The target is a DUF6957 domain-containing protein from Shewanella.

Target sequence: MTEKLAQQAEITAELFSLEGIPTAYGCRMDDIEQMKLHCKSIQPFKAWCVVSEWIIWIIDVPQGTPGTHPIKELVLANHIIEDGQGRFPSGGWVRTTMVIHTHHNCIFETNNTFYILVGSGNSKRLSLNEFGQKIKLFSQIY

Starting nanobody binder, numbered sequentially: QVQLVESGGGLVQPGRSLRLSCAASGYDIGKFNMAWYRQAPGKQRELVASISILGDTYYADSVKGRFTISRDNGKNTVYLQMNSLKPEDTAVYYCNVPQLDYWGQGTQVTVSS

Here is the predicted structure of the unmutated complex.
């Protein structure tokens, strides 16, 4: 195989890195079924996905008003335990769309999915440029 | 160079065991998920087992309790221990890196009287 494949593997490993600042988020394995019930109580038909080995990307997005900037978040998870609608295979990985709400210290809601974060995990703060570079690399791979 | 080389396949009788190995080179398996897929003649390729970066595992229902995935990061190798083999386990078994979408060449497993 070419040197480009080895370089691509190293770059890709950085995309899936879980290195960061520890968070207080996450639930225990024993809590998963209760968290599924919470998801259904919030929005009974929205999909849910149980994940582990995750990191939260915290993205600083400058806005027009001085001293105000929105914090955008998404989750990268290297292990899908179970996806309730079968959209993502168990044992796979997922990068979410932007998180719009967080519930019960472990449910990270996007427009289309509740992600139940199991175990402990880290966060990593990214500038908009850093985030753009990472998204560009994902699109080149996938 | 990134390479995935499967070995350990063969012809065995039902009820016997085989251990497949997938030796990786050119990258560190400890930084990626690893998976075993299989494809029987005339069928679509299916996920058999996977192991995450931190060691969480997944098994297809058809093999749960009979197959065990493991890895040795020091040897840069992933294994599939296949016990209580059945004729329906007959397939070409492929090693895969999900995050890279890279595949080995495959090793044939045949379970037959």
């Amino acid at each position: 195989m070419t040197e480009k494949l080895a370089q691509q593997a190293e770059i890709t490993a950085e995309l899936f890195s879980l290195e960061g600042i520890p968070t207080a988020y996450g639930c225990r394995m024993d809590d998963i079924e209760q968290m599924k019930l919470h998801c259904k109580s919030i929005q009974p038909f929205k999909a849910w996905c149980v994940v582990s080995e995750w990191i939260i990307w915290i993205i600083d997005v400058p806005q027009g008003t001085p001293g105000t900037h929105p914090i955008k978040e998404l989750v990268l998870a290297n292990h899908i335990i179970e996806d309730g609608q079968g959209r993502f295979p168990s044992g796979g990985w997922v990068r979410t769309t932007m998180v719009i709400h967080t519930h019960h210290n472990c449910i990270f809601e996007t427009n289309n999915t509740f992600y139940i974060l199991v175990g402990s995990g880290n966060s990593k703060r990214l500038s908009l440029n850093e985030f753009g570079q990472k998204i560009k690399l994902f699109s080149q791979i996938y | 160079q990134v390479q995935l080389v499967e070995s350990g396949g063969g012809l065995v009788q039902p009820g016997r065991s085989l251990r497949l190995s997938c030796a990786a080179s050119g990258y560190d398996i400890g930084k990626f998920n690893m998976a075993w897929y299989r494809q029987a003649p005339g069928k679509q390729r299916e996920l058999v087992a996977s192991i995450s970066i931190l060691g969480d595992t997944y098994y297809a229902d058809s093999v749960k309790g009979r197959f065990t995935i493991s890895r040795d990061n020091g040897k840069n190798t992933v294994y599939l221990q296949m016990n209580s083999l059945k004729p329906e386990d007959t397939a070409v078994y492929y090693c895969n890196v999900p995050q890279l979408d890279y595949w080995g060449q495959g090793t044939q497993v045949t379970v037959s009287s």

All structures and outcomes here are computed rather than measured, so real binding may differ.

## Step 1: S52G

Does the S52G variant show enhanced affinity over the starting baseline? Yes, predicted affinity is enhanced.

In CDR2, the binder's S52 hydrogen-bonds to target E53 and rests against H79, while glycine only grazes them. Its neighbours gain hydrogen bonds: N33 to the target's G91 backbone, S50 to target H79, and the I53 backbone to target E53. Binder D56 and Y58 lose some packing. Removing the side chain may let the loop settle more favorably. S52G joins the baseline.

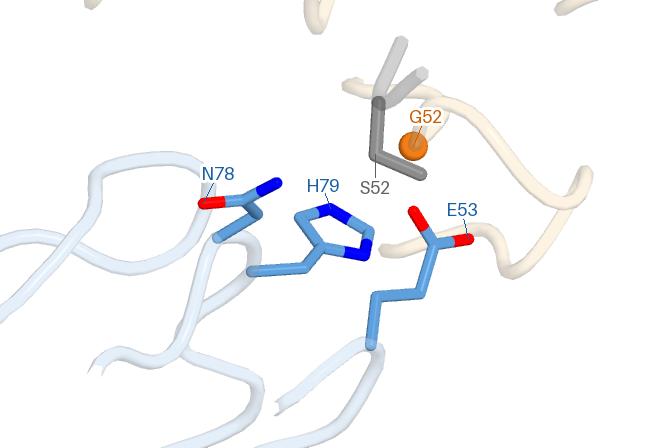
S52G, with the old side chain gray, the new residue orange, and target E53, N78 and H79 blue. Here and below, any dashes link polar atoms that lie close in one sampled model; only those that persist from model to model count as bonds in the text.

## Step 2: N33G/S50N/I53L

Would ordering N33G/S50N/I53L give you a better binder than the baseline? No, it is predicted to be much worse.

In the baseline, CDR1's N33 hydrogen-bonds to the target backbone at N78 and G91. In CDR2, S50 bonds to target H79 and the I53 backbone to target E53. The variant cannot be placed reliably. Losing the N33 amide is a plausible cause, but the edits cannot be separated. All are dropped.

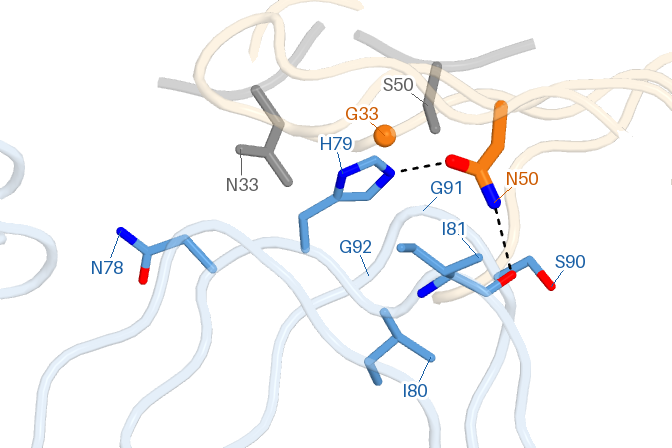
S50N and N33G near target N78, H79 and G91.

## Step 3: N33L/D56E/T57S

True or false: N33L/D56E/T57S would outperform the baseline in binding. False, it is expected to underperform badly.

Leucine cannot make the side-chain hydrogen bonds of binder N33. In CDR2, D56 bonds to the target's S52 and lies near its E53, so glutamate lengthens that side chain without removing the like charge. Binder T57 only skims target H79. With no dependable complex to inspect, the cause stays open, and the baseline stands.

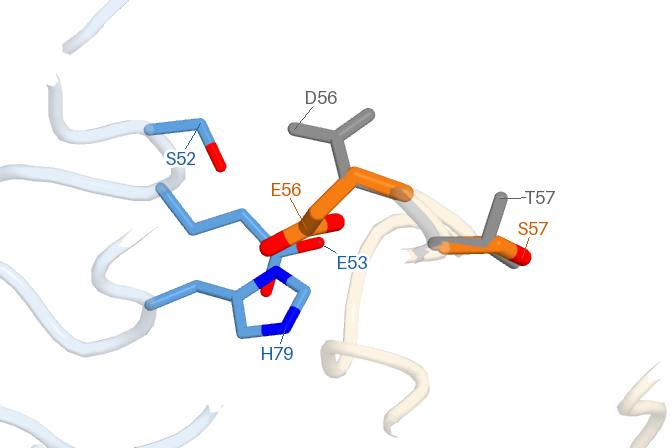
D56E and T57S overlaid on the baseline pose, beside target S52, E53 and H79.

## Step 4: I53G

True or false: I53G strengthens binding. False, modelled binding gets far weaker.

Binder I53 bonds to target E53 through its backbone, which glycine also has, yet the variant finds no convincing position. The bulky, branched side chain may help hold CDR2 in shape, whereas glycine would loosen it. Isoleucine stays.

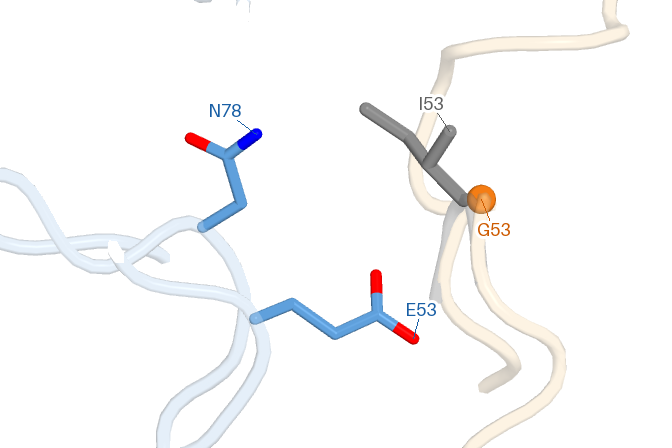
I53G overlaid on the baseline pose, with target E53 and N78.

## Step 5: L100N

Is L100N affinity-enhancing, affinity-reducing or affinity-neutral? Strongly affinity-reducing, by prediction.

L100 in CDR3 lies against A9 and T12 on a target helix. Asparagine is similar in size but polar, probably a poor partner for their methyl groups. The variant's placement is uncertain, and leucine is kept.

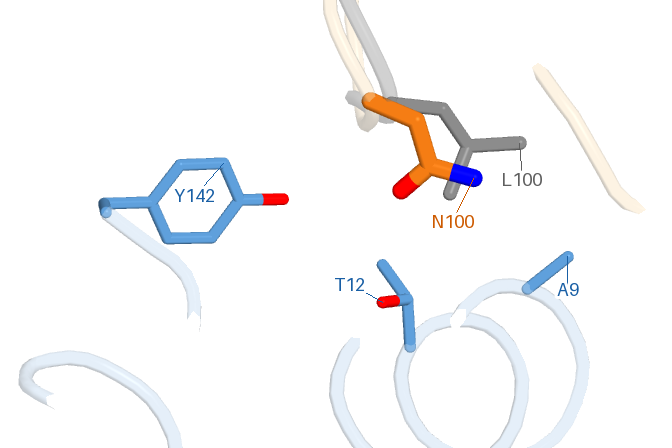
L100N superimposed on the baseline pose, with target A9, T12 and Y142.

## Step 6: L54V

Does L54V affect how well the binder binds? It doesn't appear to in the prediction.

L54 in CDR2 touches target L18 and E53, and its backbone bonds to E53. The shorter valine loses L18 but keeps both interactions with E53. Meanwhile, binder I53 gains packing against target N78, and binder D56 against target S52. These shifts may offset one another, and the edit is not carried forward.

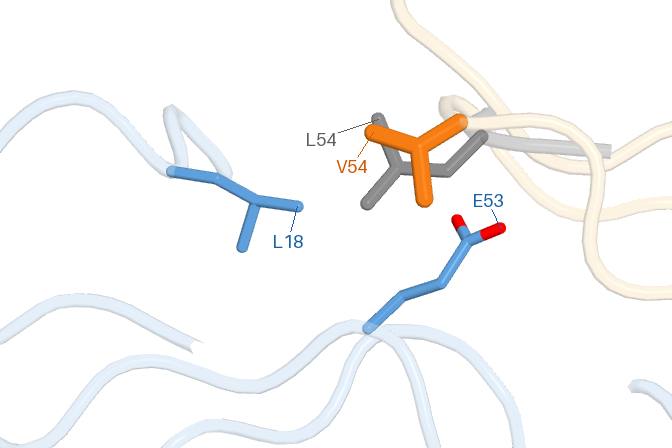
L54V beside target L18 and E53.

## Step 7: S50H

Does S50H show enhanced affinity over the baseline? No, computed affinity is comparable.

Histidine keeps serine's hydrogen bond to target H79 and adds packing there. Binder Y37 gains a bond to the target's S90 backbone, while binder L47 and N33 settle against target G91 and N78, respectively. However, binder N33, G55 and D56 lose their respective bonds to target G91, E53 and S52. The trade seems even, and serine remains.

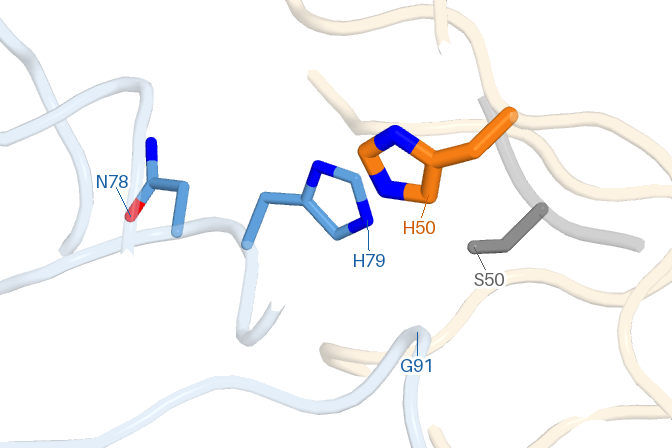
S50H with target N78, H79 and G91.

## Step 8: G26A/L54R/P98M

Would ordering G26A/L54R/P98M give you a better binder than you have now? Yes, it is predicted to be better.

In CDR3, P98 hardly reaches target G91, G92 and W93, whereas methionine lies against both glycines. Binder R54 keeps leucine's contacts with target L18 and E53, and position 26 in CDR1 stays peripheral. Elsewhere, binder Y27 and D56 gain packing, Q1 loses it, and S50 leaves target H79 to replace N33 in bonding to the target's G91 backbone.

A flexible methionine may cover the exposed glycine backbone well, but no edit can be credited alone. All three join S52G in the baseline.

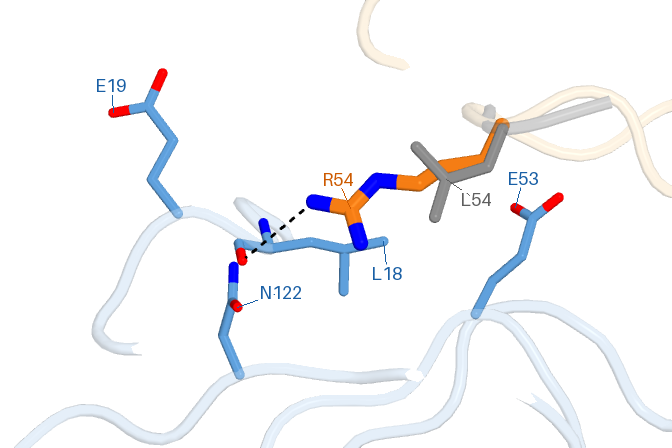
L54R among target L18, E19, E53 and N122.

## Step 9: R54K/Y58M/Y102I

True or false: R54K/Y58M/Y102I would outperform the baseline. False, its predicted binding falls far short.

Lysine keeps the positive charge of binder R54 near target E53. The other edits remove aromatic rings: Y58 in CDR2 covers target S90 and G91, and Y102 in CDR3 brushes target L5 and Q8. Losing the tyrosines may matter most, though no trustworthy complex emerges to show it. None is kept.

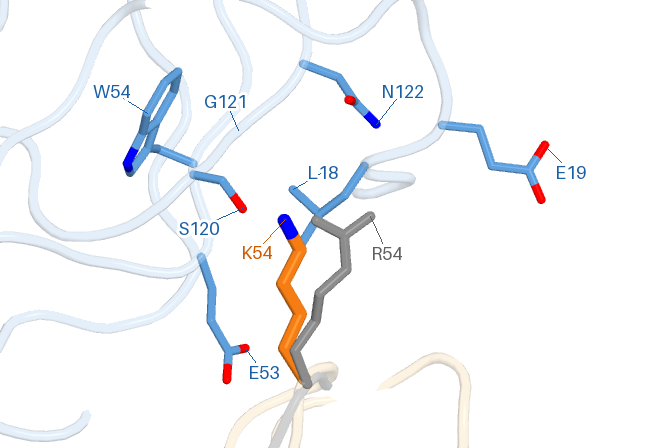
R54K overlaid on the baseline pose, near target L18, E19, E53 and S120.

## Step 10: Y58I

True or false: Y58I strengthens binding. False, binding is expected to weaken greatly.

The variant has no well-defined position on the target. Tyrosine's flat ring probably suits the target's S90–G91 loop better than a branched aliphatic group does, which also fits the variant containing Y58M. The baseline keeps Y58.

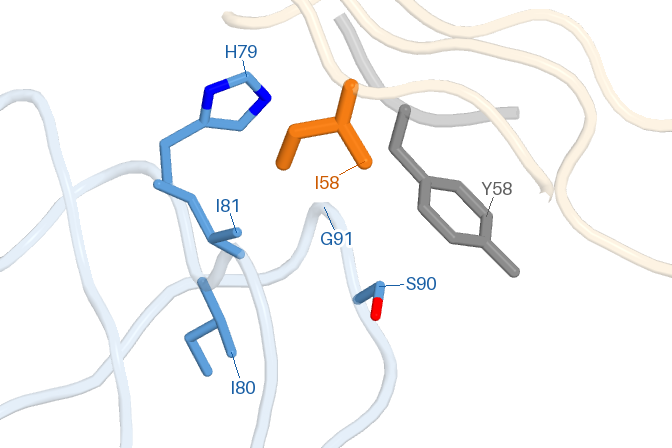
Y58I near target H79, S90 and G91.

## Step 11: I53T

Is I53T affinity-enhancing, affinity-reducing or affinity-neutral? It is computed to be sharply affinity-reducing.

Threonine keeps the backbone bond to target E53 and adds a side-chain bond to it, but loses isoleucine's packing against target N78. Together with I53G, this suggests that nonpolar bulk is worth more here than an extra hydrogen bond. The edit is dropped.

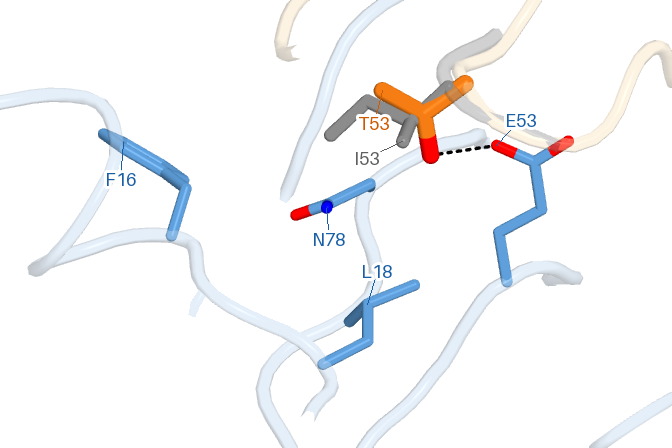
I53T with target F16, L18, E53 and N78.

## Step 12: G55H/Y58H/L100P

Does G55H/Y58H/L100P affect binding? It seems to: predicted binding weakens severely.

In the baseline, the backbone of CDR2's G55 bonds to target E53, Y58 covers target S90 and G91, and L100 meets target A9 and T12. Histidine could strain the loop at 55 and offers a smaller ring at 58, while proline could distort CDR3. The variant's arrangement is too uncertain to distinguish these possibilities. The baseline is unchanged.

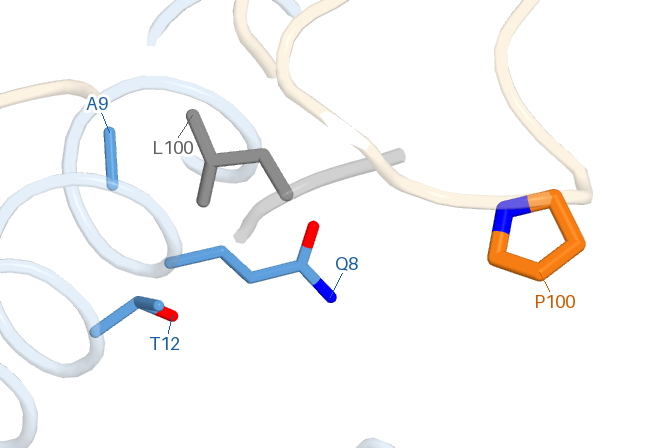
L100P superimposed on the baseline pose, with target Q8, A9 and T12.

## Step 13: Y102F

Does Y102F show enhanced affinity over the baseline? No, modelled affinity is greatly diminished.

Binder Y102 makes only glancing contact with target L5 and Q8, and phenylalanine packs more fully against L5. The missing hydroxyl is the only chemical difference, but these contacts do not explain so large a loss. Tyrosine stays.

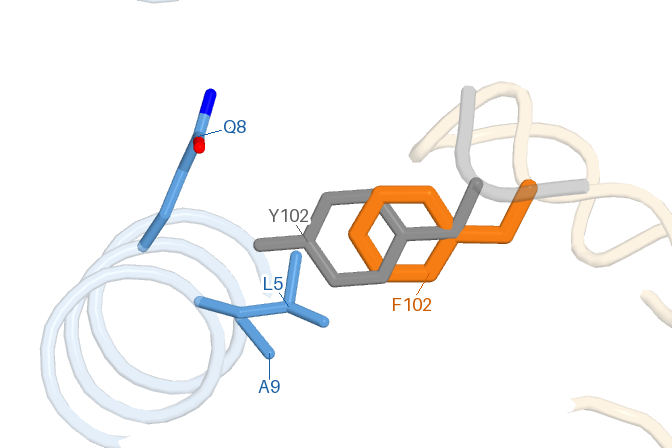
Y102F beside target L5, Q8 and A9.

## Step 14: Q99F

Would ordering Q99F give you a better binder? No, the prediction is a much worse one.

Q99 in CDR3 nestles against target F16 and W93, and its backbone bonds to target Y142. Despite those aromatic neighbours, the phenylalanine variant has no reliable fit. A rigid ring may be too wide for a space that accepts slender, flexible glutamine. Q99 is retained.

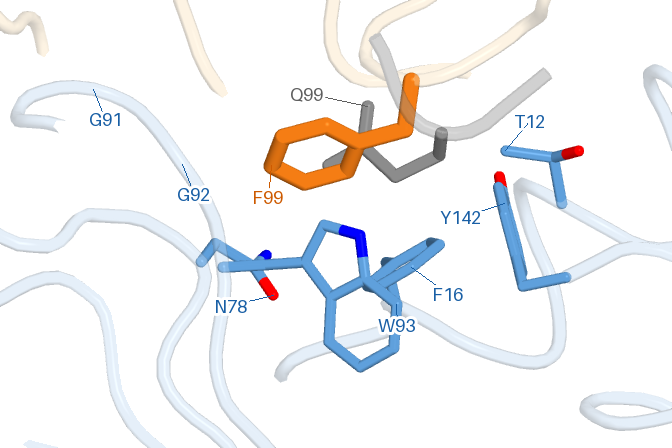
Q99F among target F16, W93 and Y142.

## Step 15: N33D

True or false: N33D would outperform the baseline in binding. False, it is predicted to underperform by a wide margin.

Binder N33 touches target N78 and hydrogen-bonds to its backbone. Aspartate has nearly the same shape, but its charged side chain cannot donate a hydrogen bond. A need for that donor would also fit the variants containing N33G and N33L, although none of the three can be placed with confidence. Asparagine remains.

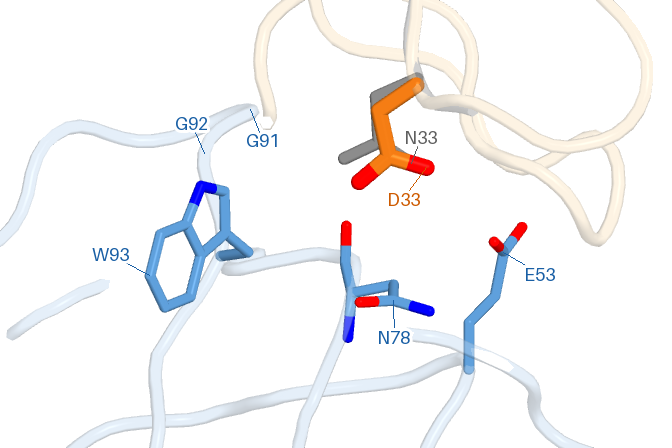
N33D overlaid on the baseline pose, near target E53, N78 and G91.

## Step 16: D101K

True or false: D101K strengthens binding. True, predicted binding improves.

D101 in CDR3 has no lasting contact with the target, whereas lysine reaches target Y142. Its long chain can lie against an aromatic ring, and its positive charge may also suit the ring's face. D101K joins the baseline.

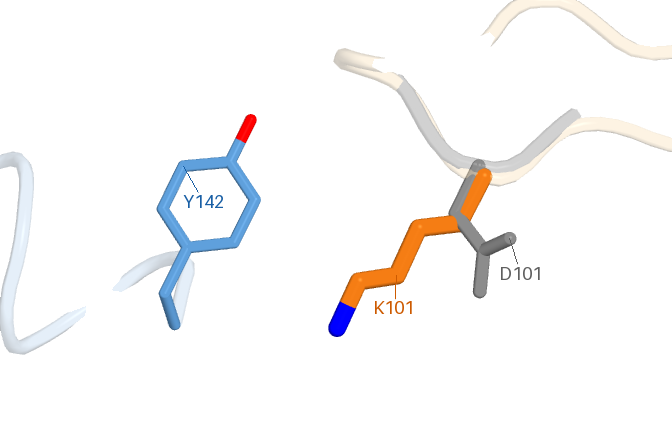
D101K beside target Y142.

## What the predictions favor

The best design carries G26A/S52G/L54R/P98M/D101K and is predicted to bind far better than the start, with a confidently modelled interface.

Final sequence: QVQLVESGGGLVQPGRSLRLSCAASAYDIGKFNMAWYRQAPGKQRELVASIGIRGDTYYADSVKGRFTISRDNGKNTVYLQMNSLKPEDTAVYYCNVMQLKYWGQGTQVTVSS

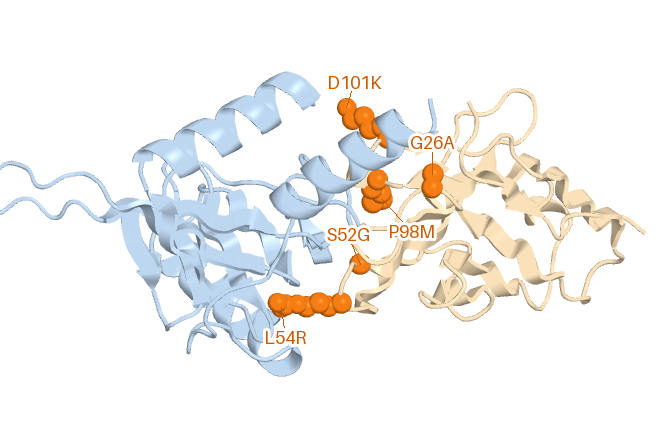
The final complex, with the target pale blue, the binder pale orange and side chains that differ from the start as orange spheres.

Against the target's helical A9, T12 and A13, the predictions favor nonpolar packing, supplied by binder L100 and the untested Y27 and F32. In CDR3 they also favor slender Q99 against target F16 and W93, lysine at 101 against target Y142, and tyrosine at 102, which hydrogen-bonds to target Q8 in the final complex.

Around target E53, N78 and G91, they favor a binder with a neutral amide at 33, glycine at 52, isoleucine at 53 and tyrosine at 58, with the CDR2 backbone supplying hydrogen bonds to E53. Binder positions 50 and 54 tolerate some change, while A26, R54 and M98 are supported only as a set.

The predictions argue against making binder I53 or L100 polar, shrinking I53 to glycine, putting an acid at 33 or phenylalanine at 99, and removing the ring of Y58 or the hydroxyl of Y102.